# Redesigning a minibinder for a Thermosulfurimonas GGDEF domain-containing protein

The target, a GGDEF domain-containing protein from Thermosulfurimonas (possibly a single domain of it): MLKDPLTNFWNLRGLQRIFDHVIKKYIYSEDYLLLTFYVLLPGDKQFKPFINSILRACAHFLRGLFSPKDFFTRPQEKTFAIICVGRAIQEIQELIERLKGKSFPCRIGHHRLSIRYLVGGTNILGADSLPLVLERALSAAQKGTFIRV

The starting binder, 63 residues long: MIEEKLEKLKEDFESIKRFYSRIFENMKKKGGSKEDVVDAFDIFADSMFSLLDDVVNFLRDLQ

A model of the two together, with the target as the first chain:
């Protein structure tokens, strides 16, 4: 299974295949940037049954921010990772600045929620492993920044 | 505007075609495995289905 059935985004296995078999093997000369979105789920127990709906709303939100040629993945429960194709680092830095501290809307019955997230990103080097890139991008998300290596 | 959205869809389509044509050409040059070809095609199909969703939404906006 290479797809997350909740969102139809690539799962961790799918992301690993994209990374190893497409990005690193066949198109490594293109600029690839990885952005992470870490969803801050509401702690209130009344919303626990709706976590899947919140995650689907996040996937929808991300589809609206990025291009169909980008790679949409959800490698962990609360972590979304988007590999941006052919975008300049400066452009992504500006995007992160606009997005940090923001939320996306989620409707659950008669409830209207504003769901917060952490966002960050990093560039991908030829020697990177996927775990290293993900760790770096998650670290960047804690600070709402882009880590350029 | 309708013209701008249609042009955007055309650009996305051509961009996806060029990107994956380059991938498949590189696979020919480097002797890509059967598994690599299948993976690249699955990823290409995902990008095209994402574009198809955009096309469907565009058509709904016309009605």

The site centres on a hydrophobic patch formed by target W10, I18, V22 and F71. Target H21, K25 and Y26 line one edge, and a loop carrying target P68 and K69 lines another. The binder lays two helices across this surface.

All structures and binding effects here are computed, with nothing measured. Each design is built on the best so far, the incumbent. Target residues are always marked as such; the rest are the binder's.

## I43->L/S47->A

Which way does predicted affinity move with I43->L/S47->A? Sharply upward, and both substitutions carry forward.

In helix 2, L43 meets the same hydrophobic patch as isoleucine did. A47 gives up serine's hydrogen bond to the target P68 backbone and only grazes that loop. Both new residues favor helices, which may help, but the contacts alone don't explain the gain.

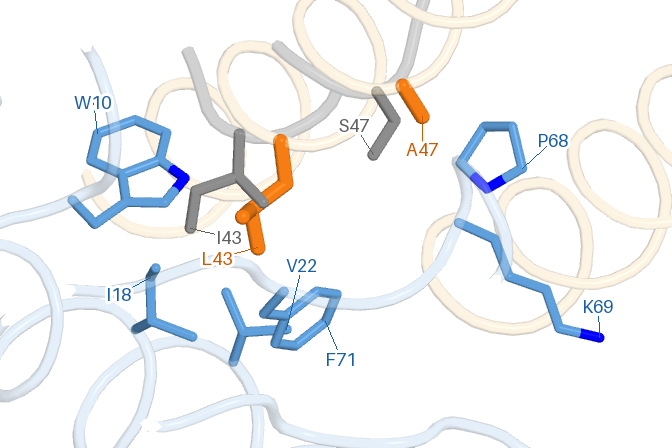
I43->L/S47->A beside target W10, I18, V22, P68, K69 and F71, with old side chains gray, new ones orange and target residues blue. Here and below, any dashes link polar atoms that lie close in one sampled model; the text follows the consensus of the predictions, so the two can differ.

## G32->M/E35->T

Would ordering G32->M/E35->T get you a better binder? No, the prediction is a far worse one.

Loop residue G32 brushes target Y26, and E35 rests against target H21; neither replacement keeps a steady contact. The loop may also need glycine's flexibility.

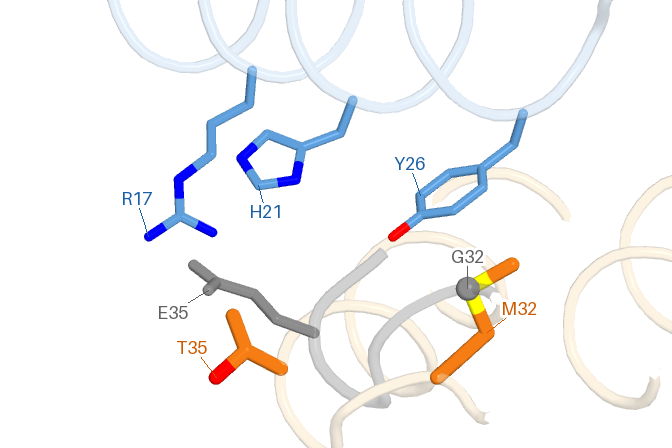
G32->M/E35->T near target R17, H21 and Y26.

## N26->F/D36->V

Does N26->F/D36->V strengthen or weaken the modelled complex? It weakens it greatly.

In the incumbent, N26 hydrogen-bonds to the target Y26 backbone, while D36 bonds to target Y26 and forms a salt bridge with target K25. Hydrophobic side chains cannot supply those bonds, though this variant can't be placed reliably enough to read its contacts.

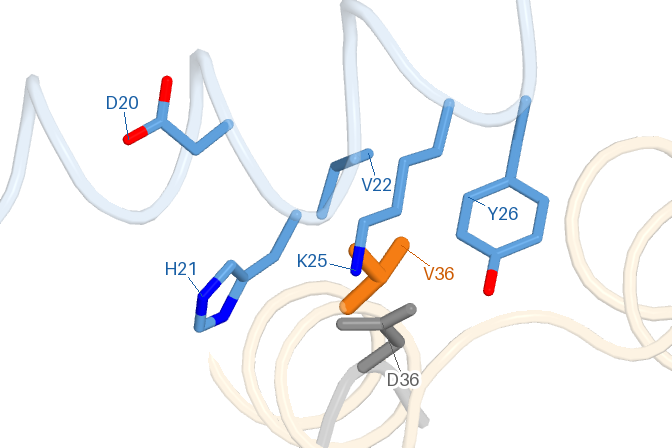
D36->V laid onto the incumbent's pose, near target H21, K25 and Y26.

## D36->Q/D42->Q

Imagine the incumbent with only D36->Q/D42->Q changed. How would its affinity compare? It is predicted to be far lower.

Helix 2 loses two negative charges, one paired with target K25 and one lying against target W10. No trustworthy binding arrangement emerges, so the missing salt bridge is only a suspect.

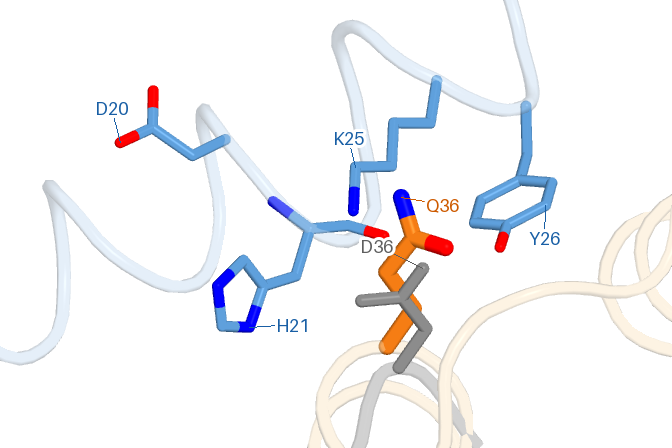
D36->Q superimposed on the incumbent's pose, beside target H21, K25 and Y26.

## F19->H/D39->M

Where does F19->H/D39->M take the computed affinity? Far upward, making this the incumbent.

D39 forms a salt bridge with target R17 and a hydrogen bond with target H21. M39 instead spreads across target W10, R17, I18, H21 and V22, plausibly burying more hydrophobic surface. In helix 1, H19 keeps target V85 and gains target K69, but loses phenylalanine's contacts with target I27, Y32 and F71. The two contributions can't be separated.

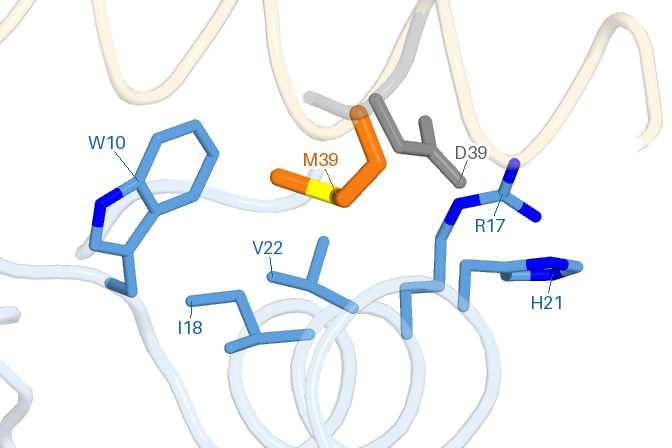
D39->M among target W10, R17, I18, H21 and V22.

## S50->K/D61->S

Would S50->K/D61->S be a better binder to order? No, it is predicted to be equivalent, so the incumbent stays.

Where serine makes scant contact, K50 lies against target R63, P68 and F72. It also approaches the positive target K3, perhaps cancelling the benefit. Position 61 has no steady contact either way.

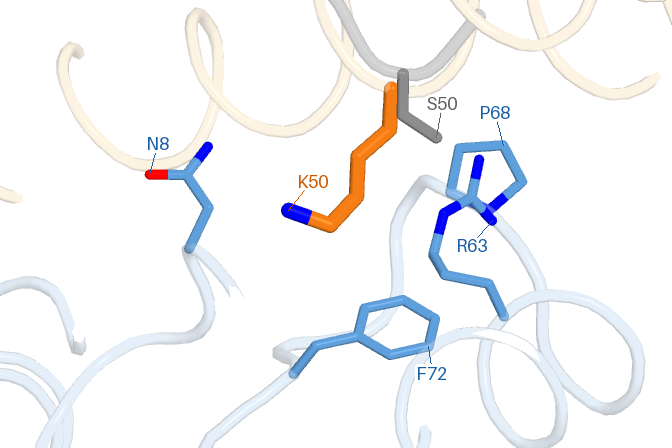
S50->K beside target R63, P68 and F72.

## D36->S/A47->M

Is the complex stronger or weaker with D36->S/A47->M? Much weaker, by prediction.

S36 hydrogen-bonds to target H21 and K25, but loses the salt bridge and its hold on target Y26. M47 presses against target K69 and F71, possibly crowding a spot where alanine fits easily.

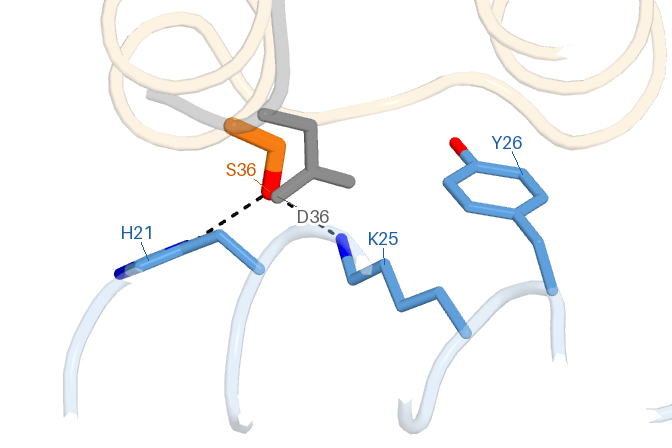
D36->S facing target H21, K25 and Y26.

## D36->Q/S50->T

Picture a version differing only by D36->Q/S50->T. How does its affinity compare? It is expected to be lower.

Q36 still touches target H21 and K25, without aspartate's hydrogen bonds or salt bridge. T50 gains a hydrogen bond to target R63, apparently too little to compensate.

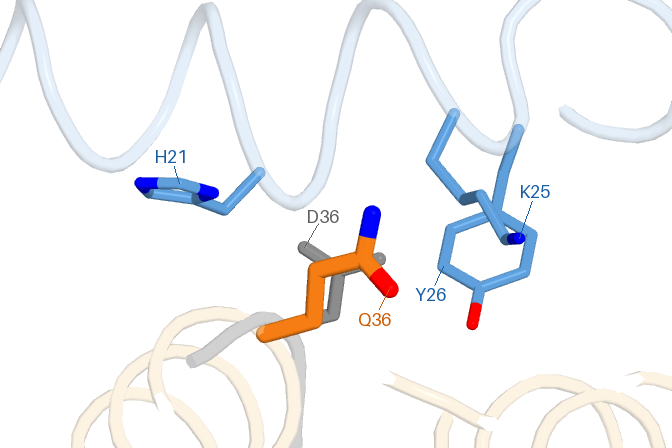
D36->Q next to target H21, K25 and Y26.

## D42->N/L43->A

Which way does predicted affinity go with D42->N/L43->A? It stays about level, and neither substitution is kept.

N42 eases away from target W10, and A43 loses most of leucine's hydrophobic packing. New contacts, from H19 to target F71 and I23 to target V22, may make up the difference.

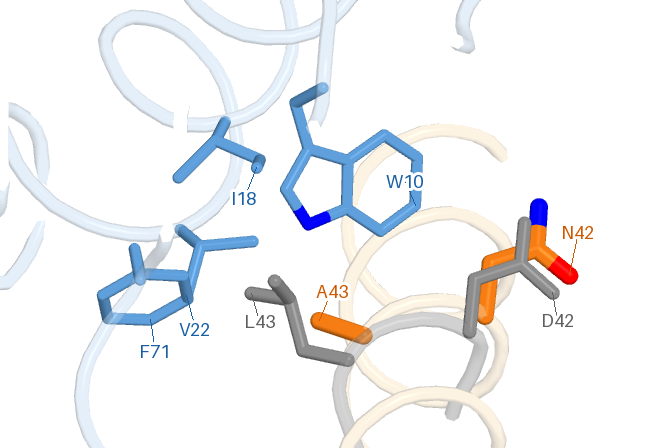
D42->N/L43->A over target W10, I18, V22 and F71.

## N26->D/K30->Y

Would ordering N26->D/K30->Y improve on the incumbent? No, modelled binding is about the same, and the incumbent stands.

Position 26 trades a hydrogen bond to target E30 for one to target S29, and Y30 loses lysine's contact with target Y26. H19 picks up a bond to target E30, perhaps balancing the losses.

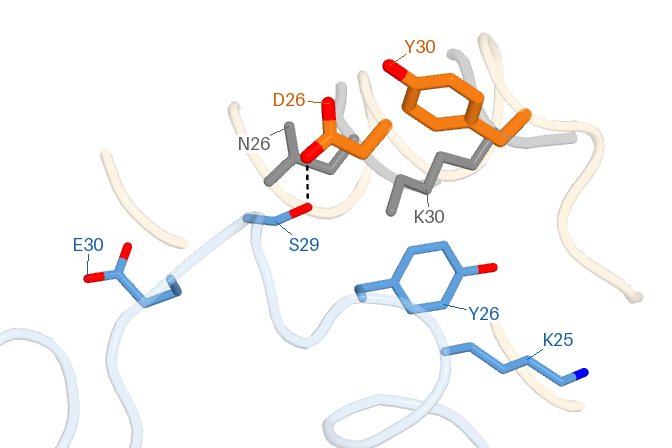
N26->D/K30->Y near target K25, Y26, S29 and E30.

## M27->I/S33->T

Does M27->I/S33->T strengthen or weaken the computed complex? It strengthens it, and this design becomes the incumbent.

In helix 1, I27 keeps methionine's contact with target Y26 but loses target V22. Loop residue T33, like serine, only skims target H21 and K25. Elsewhere, H19 bonds to target E30 and Y20 meets target F71, while other contacts disappear, leaving no clear explanation.

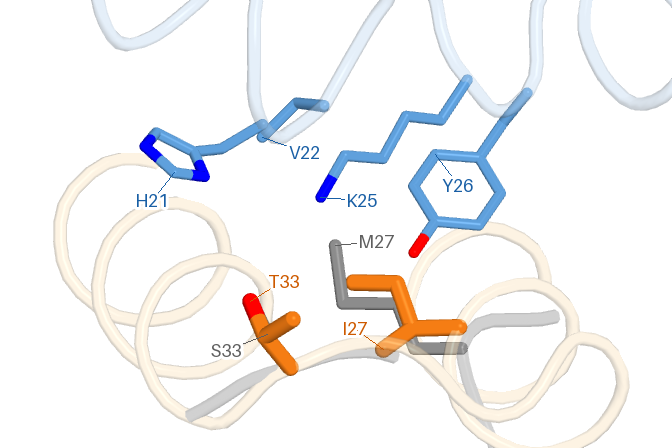
M27->I/S33->T beside target H21, V22, K25 and Y26.

## N26->E/D36->E

Suppose the only change is N26->E/D36->E. How would affinity compare? The prediction puts it lower.

E36 retains the salt bridge with target K25 but drops the hydrogen bonds to target H21 and Y26, suggesting that length matters alongside charge. Position 26 also shifts from target S29 to target Y26 and may share the blame.

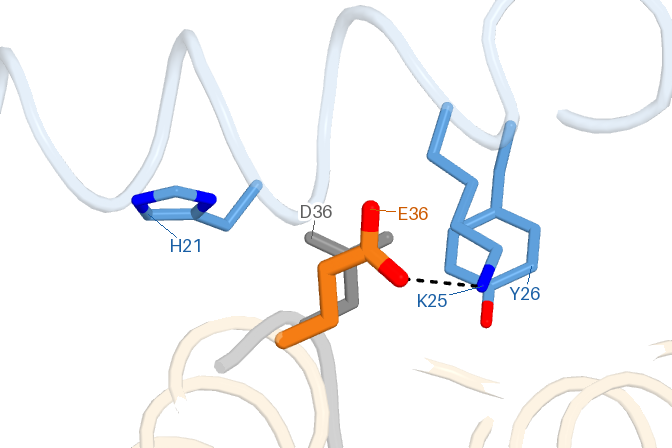
D36->E against target H21, K25 and Y26.

## S21->N/D42->E

Where does expected affinity move with S21->N/D42->E? Essentially nowhere, so the incumbent remains.

Position 21 has no steady target contact before or after, and E42 leans on target W10 just as aspartate does.

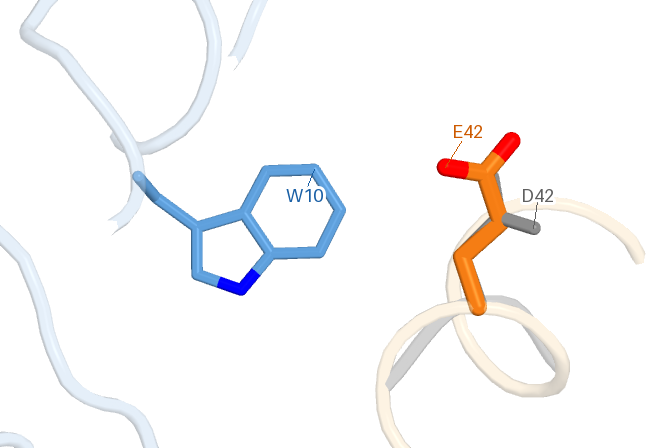
D42->E alongside target W10.

## D12->E/H19->M

Would D12->E/H19->M give you a better binder? No, it is predicted to be worse.

E12 stays against target P68 and adds a hydrogen bond to target S67. M19 gains target F71 but loses histidine's bond to target E30, while Y20 lets go of target K69 and F71. Those losses may outweigh the gains.

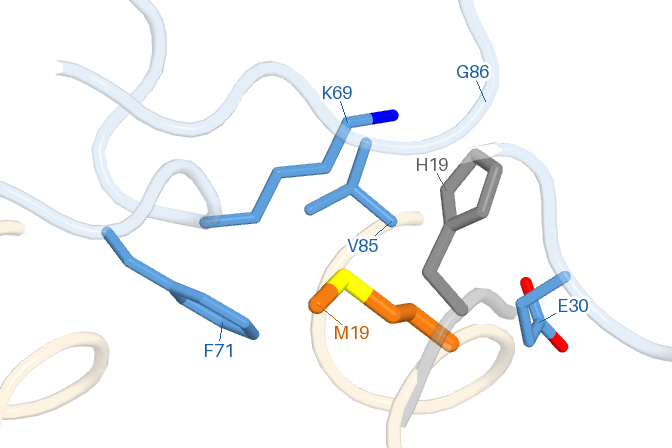
H19->M among target E30, K69, F71 and V85.

## I16->D/L43->F

Does I16->D/L43->F tighten or loosen the modelled complex? It loosens it greatly.

Aspartate replaces a hydrophobic side chain resting on target K69, and phenylalanine may be too bulky for leucine's place on the central patch. Without a reliable pose, the cause remains uncertain.

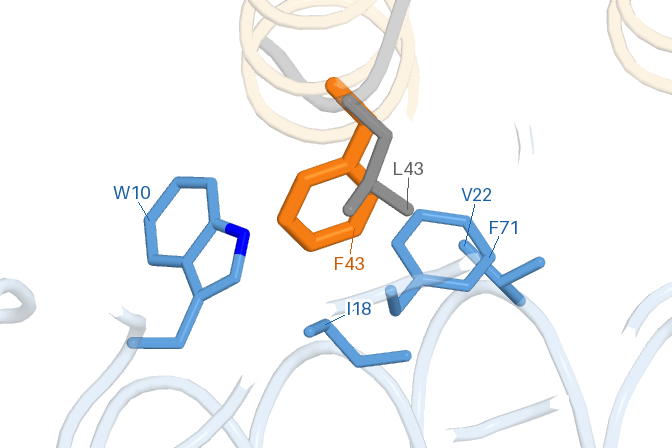
L43->F at target W10, I18, V22 and F71.

## D46->S/L51->E

Imagine the incumbent carrying D46->S/L51->E. How would it compare? Its computed affinity is far lower.

S46 reduces the salt bridge with target K3 to a hydrogen bond and loses target W10 altogether. E51 makes more contact with target P68 than leucine does, but placing a charge against proline may be costly.

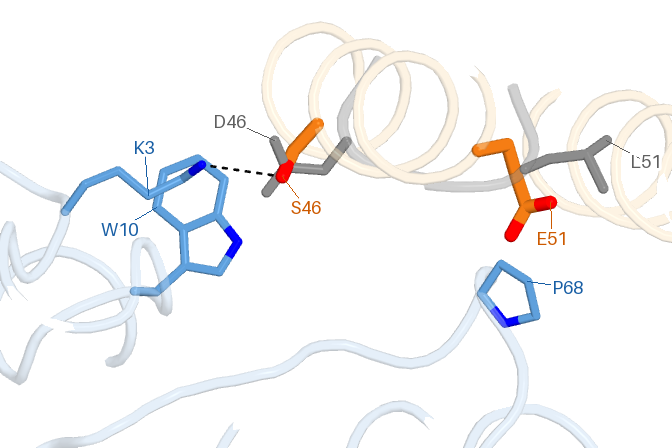
D46->S/L51->E near target K3, W10 and P68.

## I27->K/A47->I

Which direction does predicted affinity take with I27->K/A47->I? Steeply downward.

K27 stays on target Y26 and adds a hydrogen bond to it. I47 presses into target P68, K69 and F71, while Y20 loses its hold on target K69. As with methionine, extra bulk at 47 may disturb the fit.

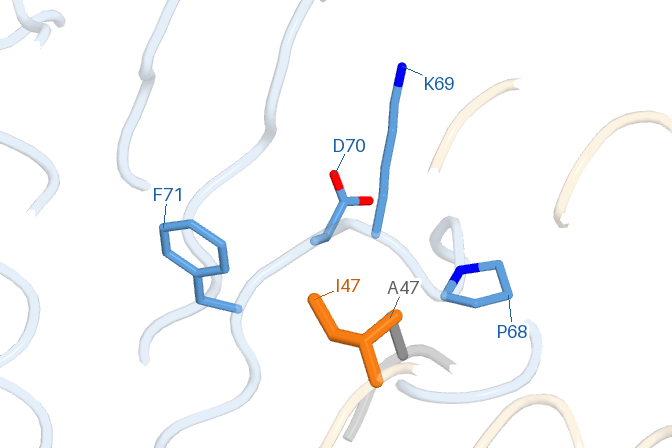
A47->I against target P68, K69, D70 and F71.

## What this target wants

The best design carries I43->L/S47->A, F19->H/D39->M and M27->I/S33->T. Its interface is confidently modelled, and it is predicted to bind far better than the start.

Its sequence: MIEEKLEKLKEDFESIKRHYSRIFENIKKKGGTKEDVVMAFDLFADAMFSLLDDVVNFLRDLQ

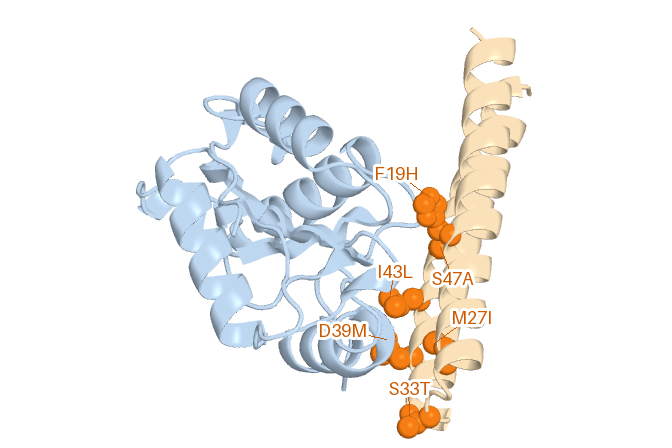
The final complex, with the target pale blue, the binder pale orange and side chains that differ from the start as orange spheres.

Every substitution comes paired, so lessons about single positions are inferences. Over the hydrophobic patch, the predictions favor methionine at 39 and leucine at 43, although a design with alanine at 43 holds level. In helix 1, they favor histidine at 19, able to bond to target E30, with Y20 against target K69 and F71, and isoleucine at 27 against target Y26.

At the edges, they favor two short acidic side chains: D36 for target H21, K25 and Y26, and D46 for target K3 and W10. Positions 21, 42, 50 and 61 look more forgiving. The predictions argue against bulk at 47 and, more tentatively, against an aromatic at 43 or losing the glycine at 32. Most consistently, they favor leaving D36 alone, since every design that replaces it fares worse.